# A minibinder for a Pseudomonadota HTH cro/C1-type protein

The target is an HTH cro/C1-type domain-containing protein from Pseudomonadota.

Target sequence: MNTRYPLKTLSQLRPLLVGFRKKQGLTQKEVSARLGVTQQTYARLEANPETASIERLFRVFNVLGIEMTLCETQAAESDAPARDDSPARREAW

Starting binder sequence: SEAAMFAFLMRLAEQWRREDPSTPAMRQRLRERLEDAQARGAGLKLELSPKGDSSDVVEMPIPNPEAAYDFLLRALPRVDAEEAARNQ

Predicted starting complex, target first:
Amino acid sequence: MNTRYPLKTLSQLRPLLVGFRKKQGLTQKEVSARLGVTQQTYARLEANPETASIERLFRVFNVLGIEMTLCETQAAESDAPARDDSPARREAW
Amino acid sequence: SEAAMFAFLMRLAEQWRREDPSTPAMRQRLRERLEDAQARGAGLKLELSPKGDSSDVVEMPIPNPEAAYDFLLRALPRVDAEEAARNQ
């Protein structure tokens, strides 16, 4: 069973980062050590991910084992009944 | 807000591209798929999940798909390695 969690704002990354870290069984101290920063520095990033540099967030994603996949969505504004009946429209690239 | 989300998503996609171990042929195939999807007017999203675990998937819809296609197609390396390497 997959839980789909649409992200509307960058601040919504905070609970996701916490959840991903806990799934890996990592403490903030362990993550910060892997990133080469202080625990306080990582904790501030985790609490306010929208203020972090993109490079820093990507390094965090890698340490947390987060996979990023680009996918098509249905073209809702299109008049054509596109590929709606096909599971391929959810295919990850 | 939407503009900030879009910029963030594009930077994540760019970083993913630089660290992707895909072969040149696989990257060209991705380019062709993006061009086909662009021609069909399809929307785009990013999905984030723990590697090997699809139980929790974060979907990040991309609010301006036309701009996203332009950015992604420019960010993917041209993979005409024989031609590029030879300077035909």

All structures and binding outcomes described here are computed predictions, and none comes from an experiment.

## 1. R33Q, E35R and S49A

The first candidate combines R33Q, E35R and S49A, and predicted binding is essentially unchanged. In the binder's second helix, Gln33 gives up the contact that arginine makes with target Trp93, while position 35 stays clear of the target with either charge. On the first strand, Ala49 keeps serine's hydrogen bond to target Glu67, which runs between backbones and needs no hydroxyl. The starting sequence remains the working design.

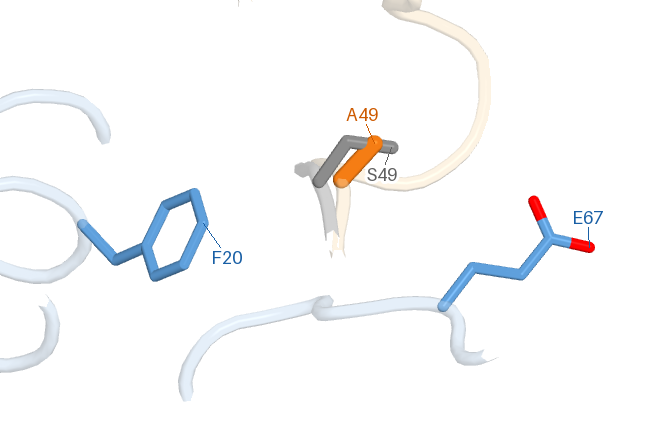
S49A near target Phe20 and Glu67, with the old side chain in gray, the new one in orange and target residues in blue. Throughout, dashed lines are the polar contacts of just the one model drawn; some don't hold up in repeat predictions, and the text doesn't count them.

## 2. L73F

With L73F, predicted affinity falls sharply. Leu73, in the binder's third helix, has no lasting contact with the target, and the candidate cannot be placed reliably, so contacts offer no explanation. The larger ring may disturb the binder's own packing. Leucine stays.

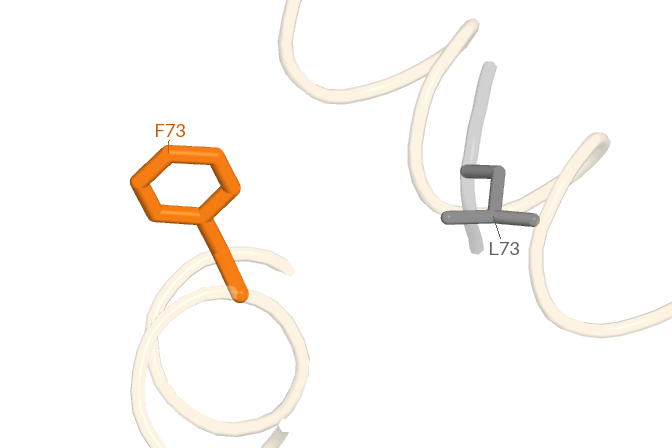
L73F laid onto the working design's pose, with no target residue near enough to be drawn.

## 3. E47P

E47P is strongly disfavored by the calculation and is dropped. Glu47, on the binder's first strand, forms a salt bridge with target Arg4, lies against Cys71 and hydrogen-bonds backbone to backbone with Thr69. The candidate's binding mode is uncertain, but proline has neither a negative charge nor a backbone amide hydrogen, so it probably undermines both the salt bridge and the strand pairing.

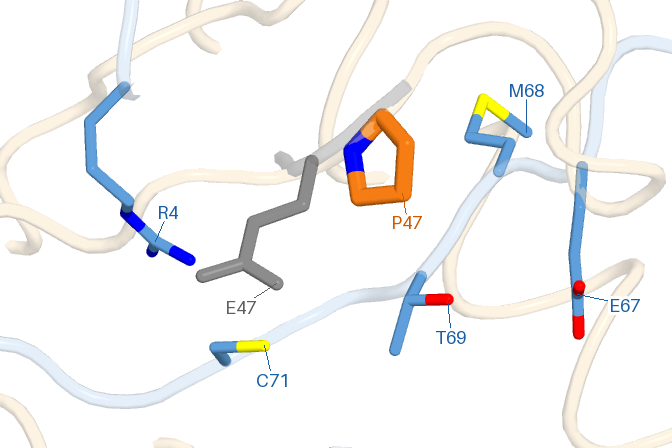
E47P laid onto the working design's pose, beside target Arg4, Glu67, Met68, Thr69 and Cys71.

## 4. L34F, L46I and V57S

The candidate carrying L34F, L46I and V57S is predicted to bind worse. In the working design, Leu34 touches target Trp93, Leu46 rests against target Met68 and Leu70, and Val57 pairs its backbone with target Thr3 and Tyr5. No dependable pose emerges for the candidate. Reshaped hydrophobic side chains could fit poorly, and serine favors a strand less than valine does, but these effects cannot be separated. None of the replacements is kept.

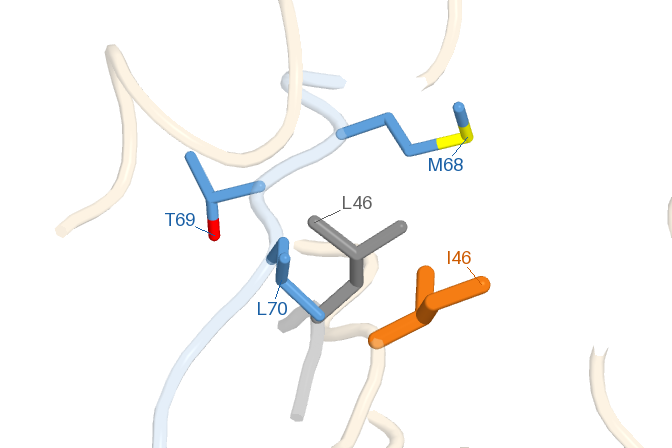
L46I beside target Met68, Thr69 and Leu70.

## 5. S55D

S55D leaves predicted affinity about where it was. This binder loop residue keeps its backbone hydrogen bond to target Thr3 but loses serine's hydrogen bond to target Lys23, and the new carboxylate forms no salt bridge in its place. Binder Asp53 and Asp56 already pair with that lysine, which may leave little for another acid to add. The working design retains serine.

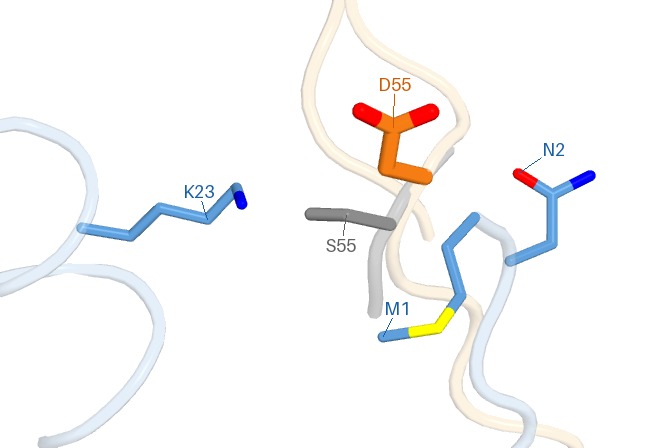
S55D with target Met1, Asn2 and Lys23.

## 6. G41R, S49I and P50D

Together, G41R, S49I and P50D are predicted to destabilize the complex, and they are set aside. Binder Gly41 sits in a loop with no regular target contact, Ser49 bonds to the backbone of target Glu67, and Pro50 leans on target Phe20. Putting a charge beside that aromatic ring could be costly, as could losing a flexible glycine. The candidate's pose is too uncertain to single out a cause.

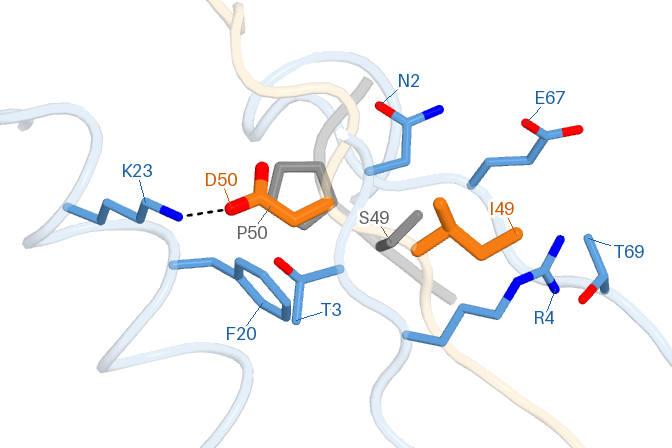
P50D and S49I among target Asn2, Thr3, Arg4, Phe20, Lys23, Glu67 and Thr69.

## 7. K45R

Predicted binding is reduced by K45R. On the binder's first strand, Lys45 pairs with the backbone of target Cys71 and lies along Cys71 and Thr73, close to the like charge of target Arg4. Arginine keeps the backbone bond and the Thr73 contact but no longer lies against Cys71 or near Arg4. The pose shifts, and the binder's second helix loses several contacts with target Trp93. Even a replacement that conserves charge can apparently upset the fit, and lysine is retained.

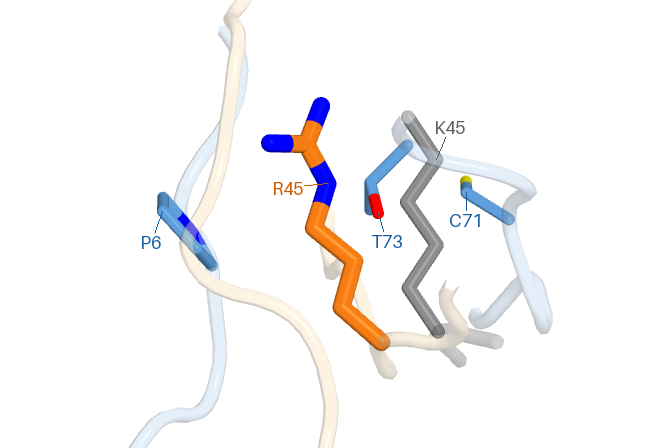
K45R with the old binder laid onto the new pose, near target Pro6, Cys71 and Thr73.

## 8. F8L, S49H and E59Y

Predicted affinity falls when F8L, S49H and E59Y are combined. Phe8, in the binder's first helix, spans target Leu10, Leu13, Ile54 and Leu57, whereas the smaller leucine reaches only Leu10. His49 keeps the backbone bond to target Glu67 and adds contact with Glu67 and Arg4. On the second strand, Tyr59 meets target Leu70 in a shifted pose, giving up glutamate's salt bridge to Arg4 and backbone bonds to Tyr5 and Leu7. Either the thinner hydrophobic cover or the lost strand pairing could contribute. The working design is unaltered.

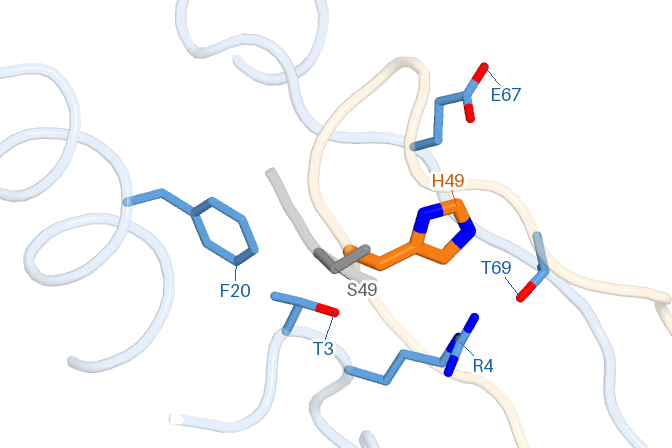
S49H near target Thr3, Arg4, Phe20, Glu67 and Thr69.

## 9. Q15F

Q15F makes no appreciable difference to predicted binding. Gln15, in the binder's first helix, touches target Phe58, and phenylalanine extends that contact to Ile54 and Glu55. The wider footprint brings no gain, perhaps because the ring's hydrophobic contact is offset by its approach to a charged glutamate. Glutamine stays.

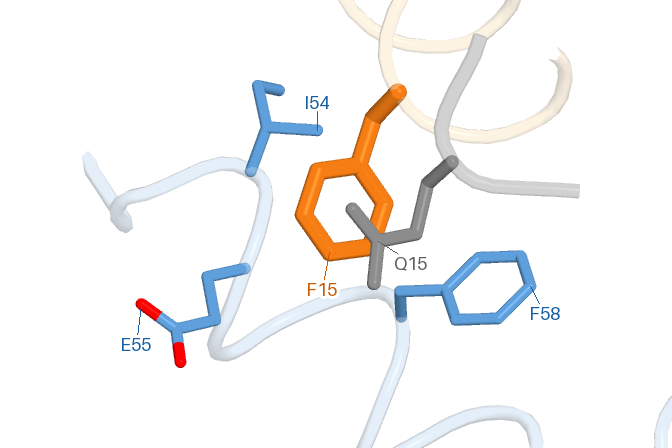
Q15F against target Ile54, Glu55 and Phe58.

## 10. L48M, S49A and L72M

The combination of L48M, S49A and L72M is predicted to stabilize the complex. On the binder's first strand, Met48 keeps leucine's contacts with target Ile66 and Met68 and also reaches Phe61, as a longer, flexible side chain can. Ala49 preserves the backbone bond to target Glu67, while Met72 in the third helix loses leucine's contact with target Leu70 in this model. No single replacement can be credited, and all three enter the working design.

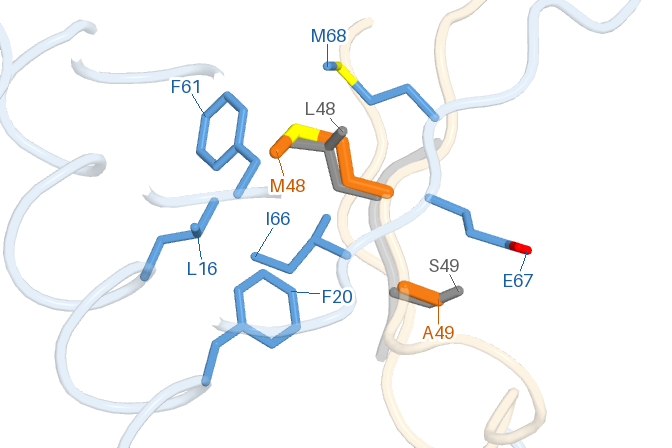
L48M and S49A with target Leu16, Phe20, Phe61, Ile66, Glu67 and Met68.

## 11. G43K

G43K is predicted to bind far worse and is discarded. Position 43 lies in the loop leading into the binder's first strand, and both glycine and lysine hydrogen-bond through their backbone to target Thr73. Elsewhere, binder Ala37 loses touch with target Glu72, and binder Ser55 with target Thr3 and Lys23. The local contacts do not explain so large a drop. The loop may need a backbone conformation that glycine adopts easily and lysine does not.

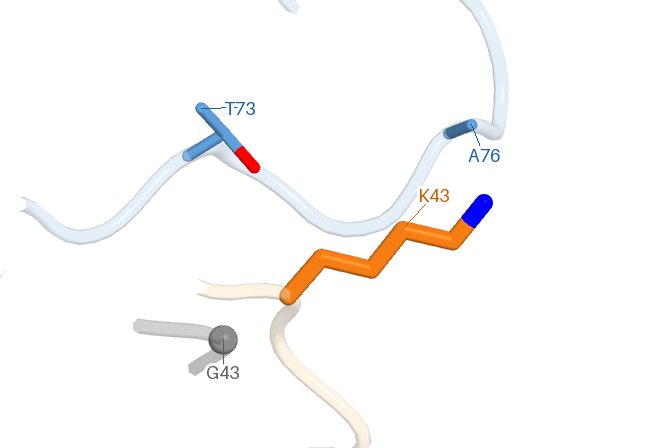
G43K beside target Thr73 and Ala76.

## 12. R17I

Predicted binding is improved by R17I, which joins the working design. Neither arginine nor isoleucine at this position in the binder's first helix makes a persistent target contact. However, neighboring Trp16 gains a hydrogen bond to the backbone of target Met68, and binder Met48 now touches target Leu16. The benefit is probably indirect, perhaps through the way the helix settles within the binder.

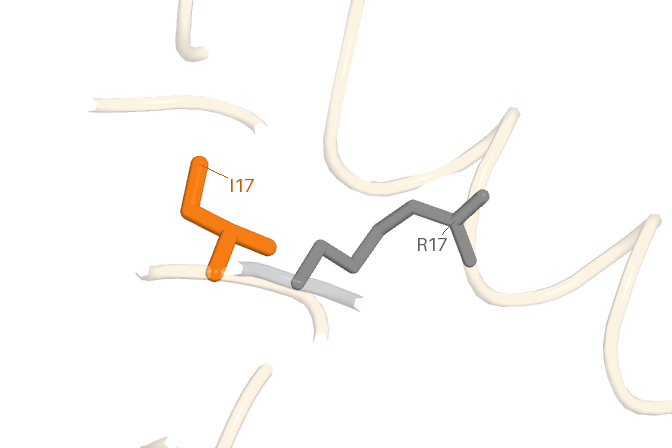
R17I, with no target residue close enough to be shown.

## 13. M48L

Restoring leucine with M48L leaves predicted binding about the same. Binder Leu48 matches methionine's contacts with target Phe20, Phe61, Ile66 and Met68, missing only Leu16. This hydrophobic site seems to accept either side chain, which argues against attributing the gain in candidate 10 to Met48 alone. The working design keeps methionine.

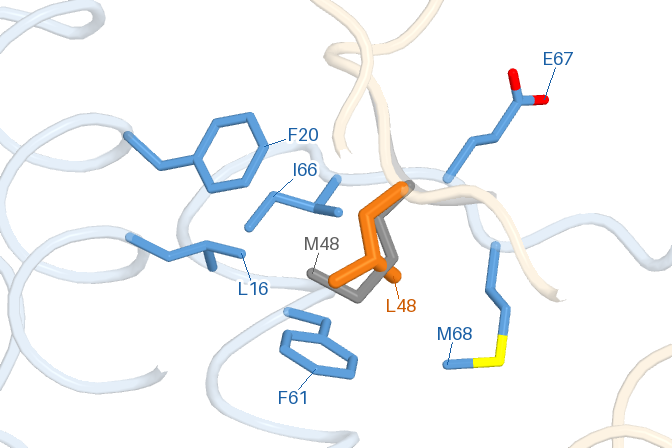
M48L amid target Leu16, Phe20, Phe61, Ile66, Glu67 and Met68.

## 14. R33Q

With R33Q on its own, predicted affinity holds level. Binder Arg33 lies against target Trp93 in the current working design, and glutamine does so too. As in candidate 1, the positive charge appears dispensable here. The replacement is not carried forward.

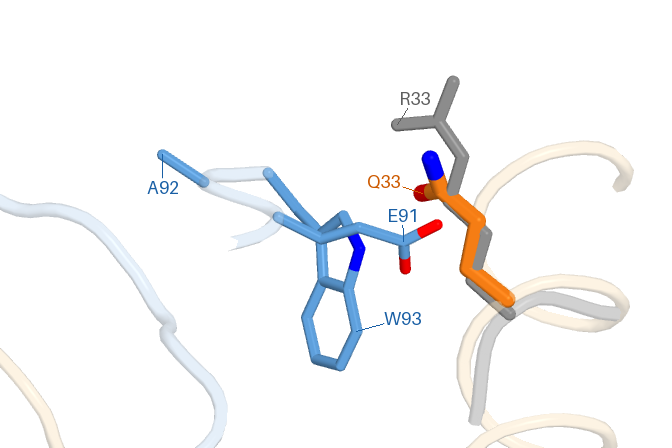
R33Q near target Glu91, Ala92 and Trp93.

## 15. P21M

Predicted affinity rises with P21M. Pro21, in the loop after the binder's first helix, makes no sustained target contact, whereas methionine reaches target Trp93. Its long, sulfur-containing side chain suits the indole ring and probably helps bury it, although removing proline may also relax the loop. Met21 becomes part of the working design.

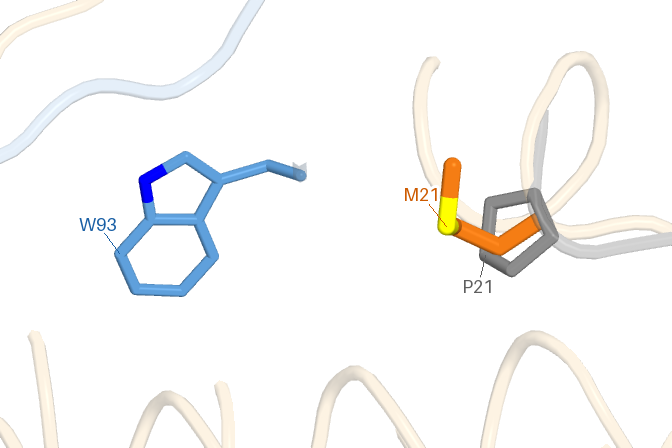
P21M beside target Trp93.

## 16. M48L

Made in the Met21 background, M48L is neither favored nor disfavored by the calculation. Binder Leu48 now reproduces methionine's contacts in full, touching target Leu16, Phe20, Phe61, Ile66 and Met68. Hydrophobic bulk of about this size appears to matter more than exact shape. Met48 stays.

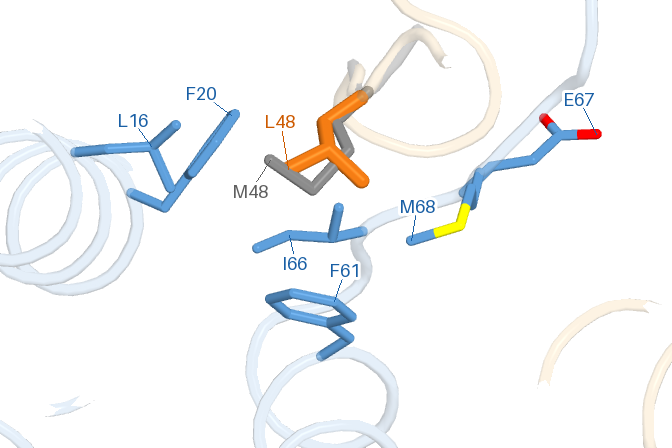
M48L surrounded by target Leu16, Phe20, Phe61, Ile66, Glu67 and Met68.

## The final design and what the target asks of a binder

The best design overall is candidate 15, which carries R17I, P21M, L48M, S49A and L72M. It is predicted to bind far better than the starting sequence, and its interface is modelled with confidence.

Final binder sequence: SEAAMFAFLMRLAEQWIREDMSTPAMRQRLRERLEDAQARGAGLKLEMAPKGDSSDVVEMPIPNPEAAYDFMLRALPRVDAEEAARNQ

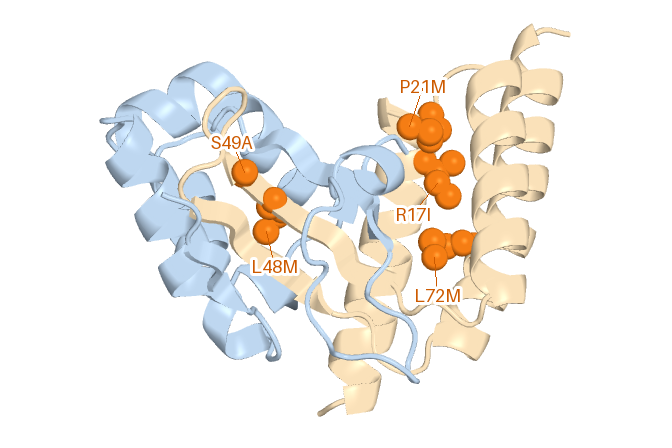
The whole final complex, with the target in pale blue, the binder in pale orange and side chains that differ from the start as orange spheres.

The predictions favor a binder that pairs its backbone with two target strands. Binder residues 43 to 51 run along the target from Thr73 to Gly65, and residues 55 to 59 follow target Thr3 to Leu7. Glycine is preferred to lysine at binder position 43, lysine to arginine at 45, and a small side chain suffices at 49. Acidic residues meet the target's positive charges, with Glu47 and Glu59 facing Arg4, and Asp53 and Asp56 facing Lys23. Binder Arg40 complements target Glu72.

The modelled interface also covers the target's hydrophobic surfaces. Binder Phe8 spreads over target Leu10, Leu13, Ile54 and Leu57, while binder Trp16 bridges Phe58, Met68, Leu70 and Trp93. Either methionine or leucine at binder position 48 fills the site around target Phe61 and Ile66. Methionine at 21 joins the binder's second helix around target Trp93, and isoleucine at 17 is favored without touching the target.

The calculations weigh most heavily against proline at binder position 47, lysine at 43 and phenylalanine at 73. Shrinking Phe8, removing the charge of Glu59 and placing an acid at 50 are suspect too, though each appears only in combination with other replacements. An aromatic ring at 15 or an extra acid at 55 brings no predicted benefit.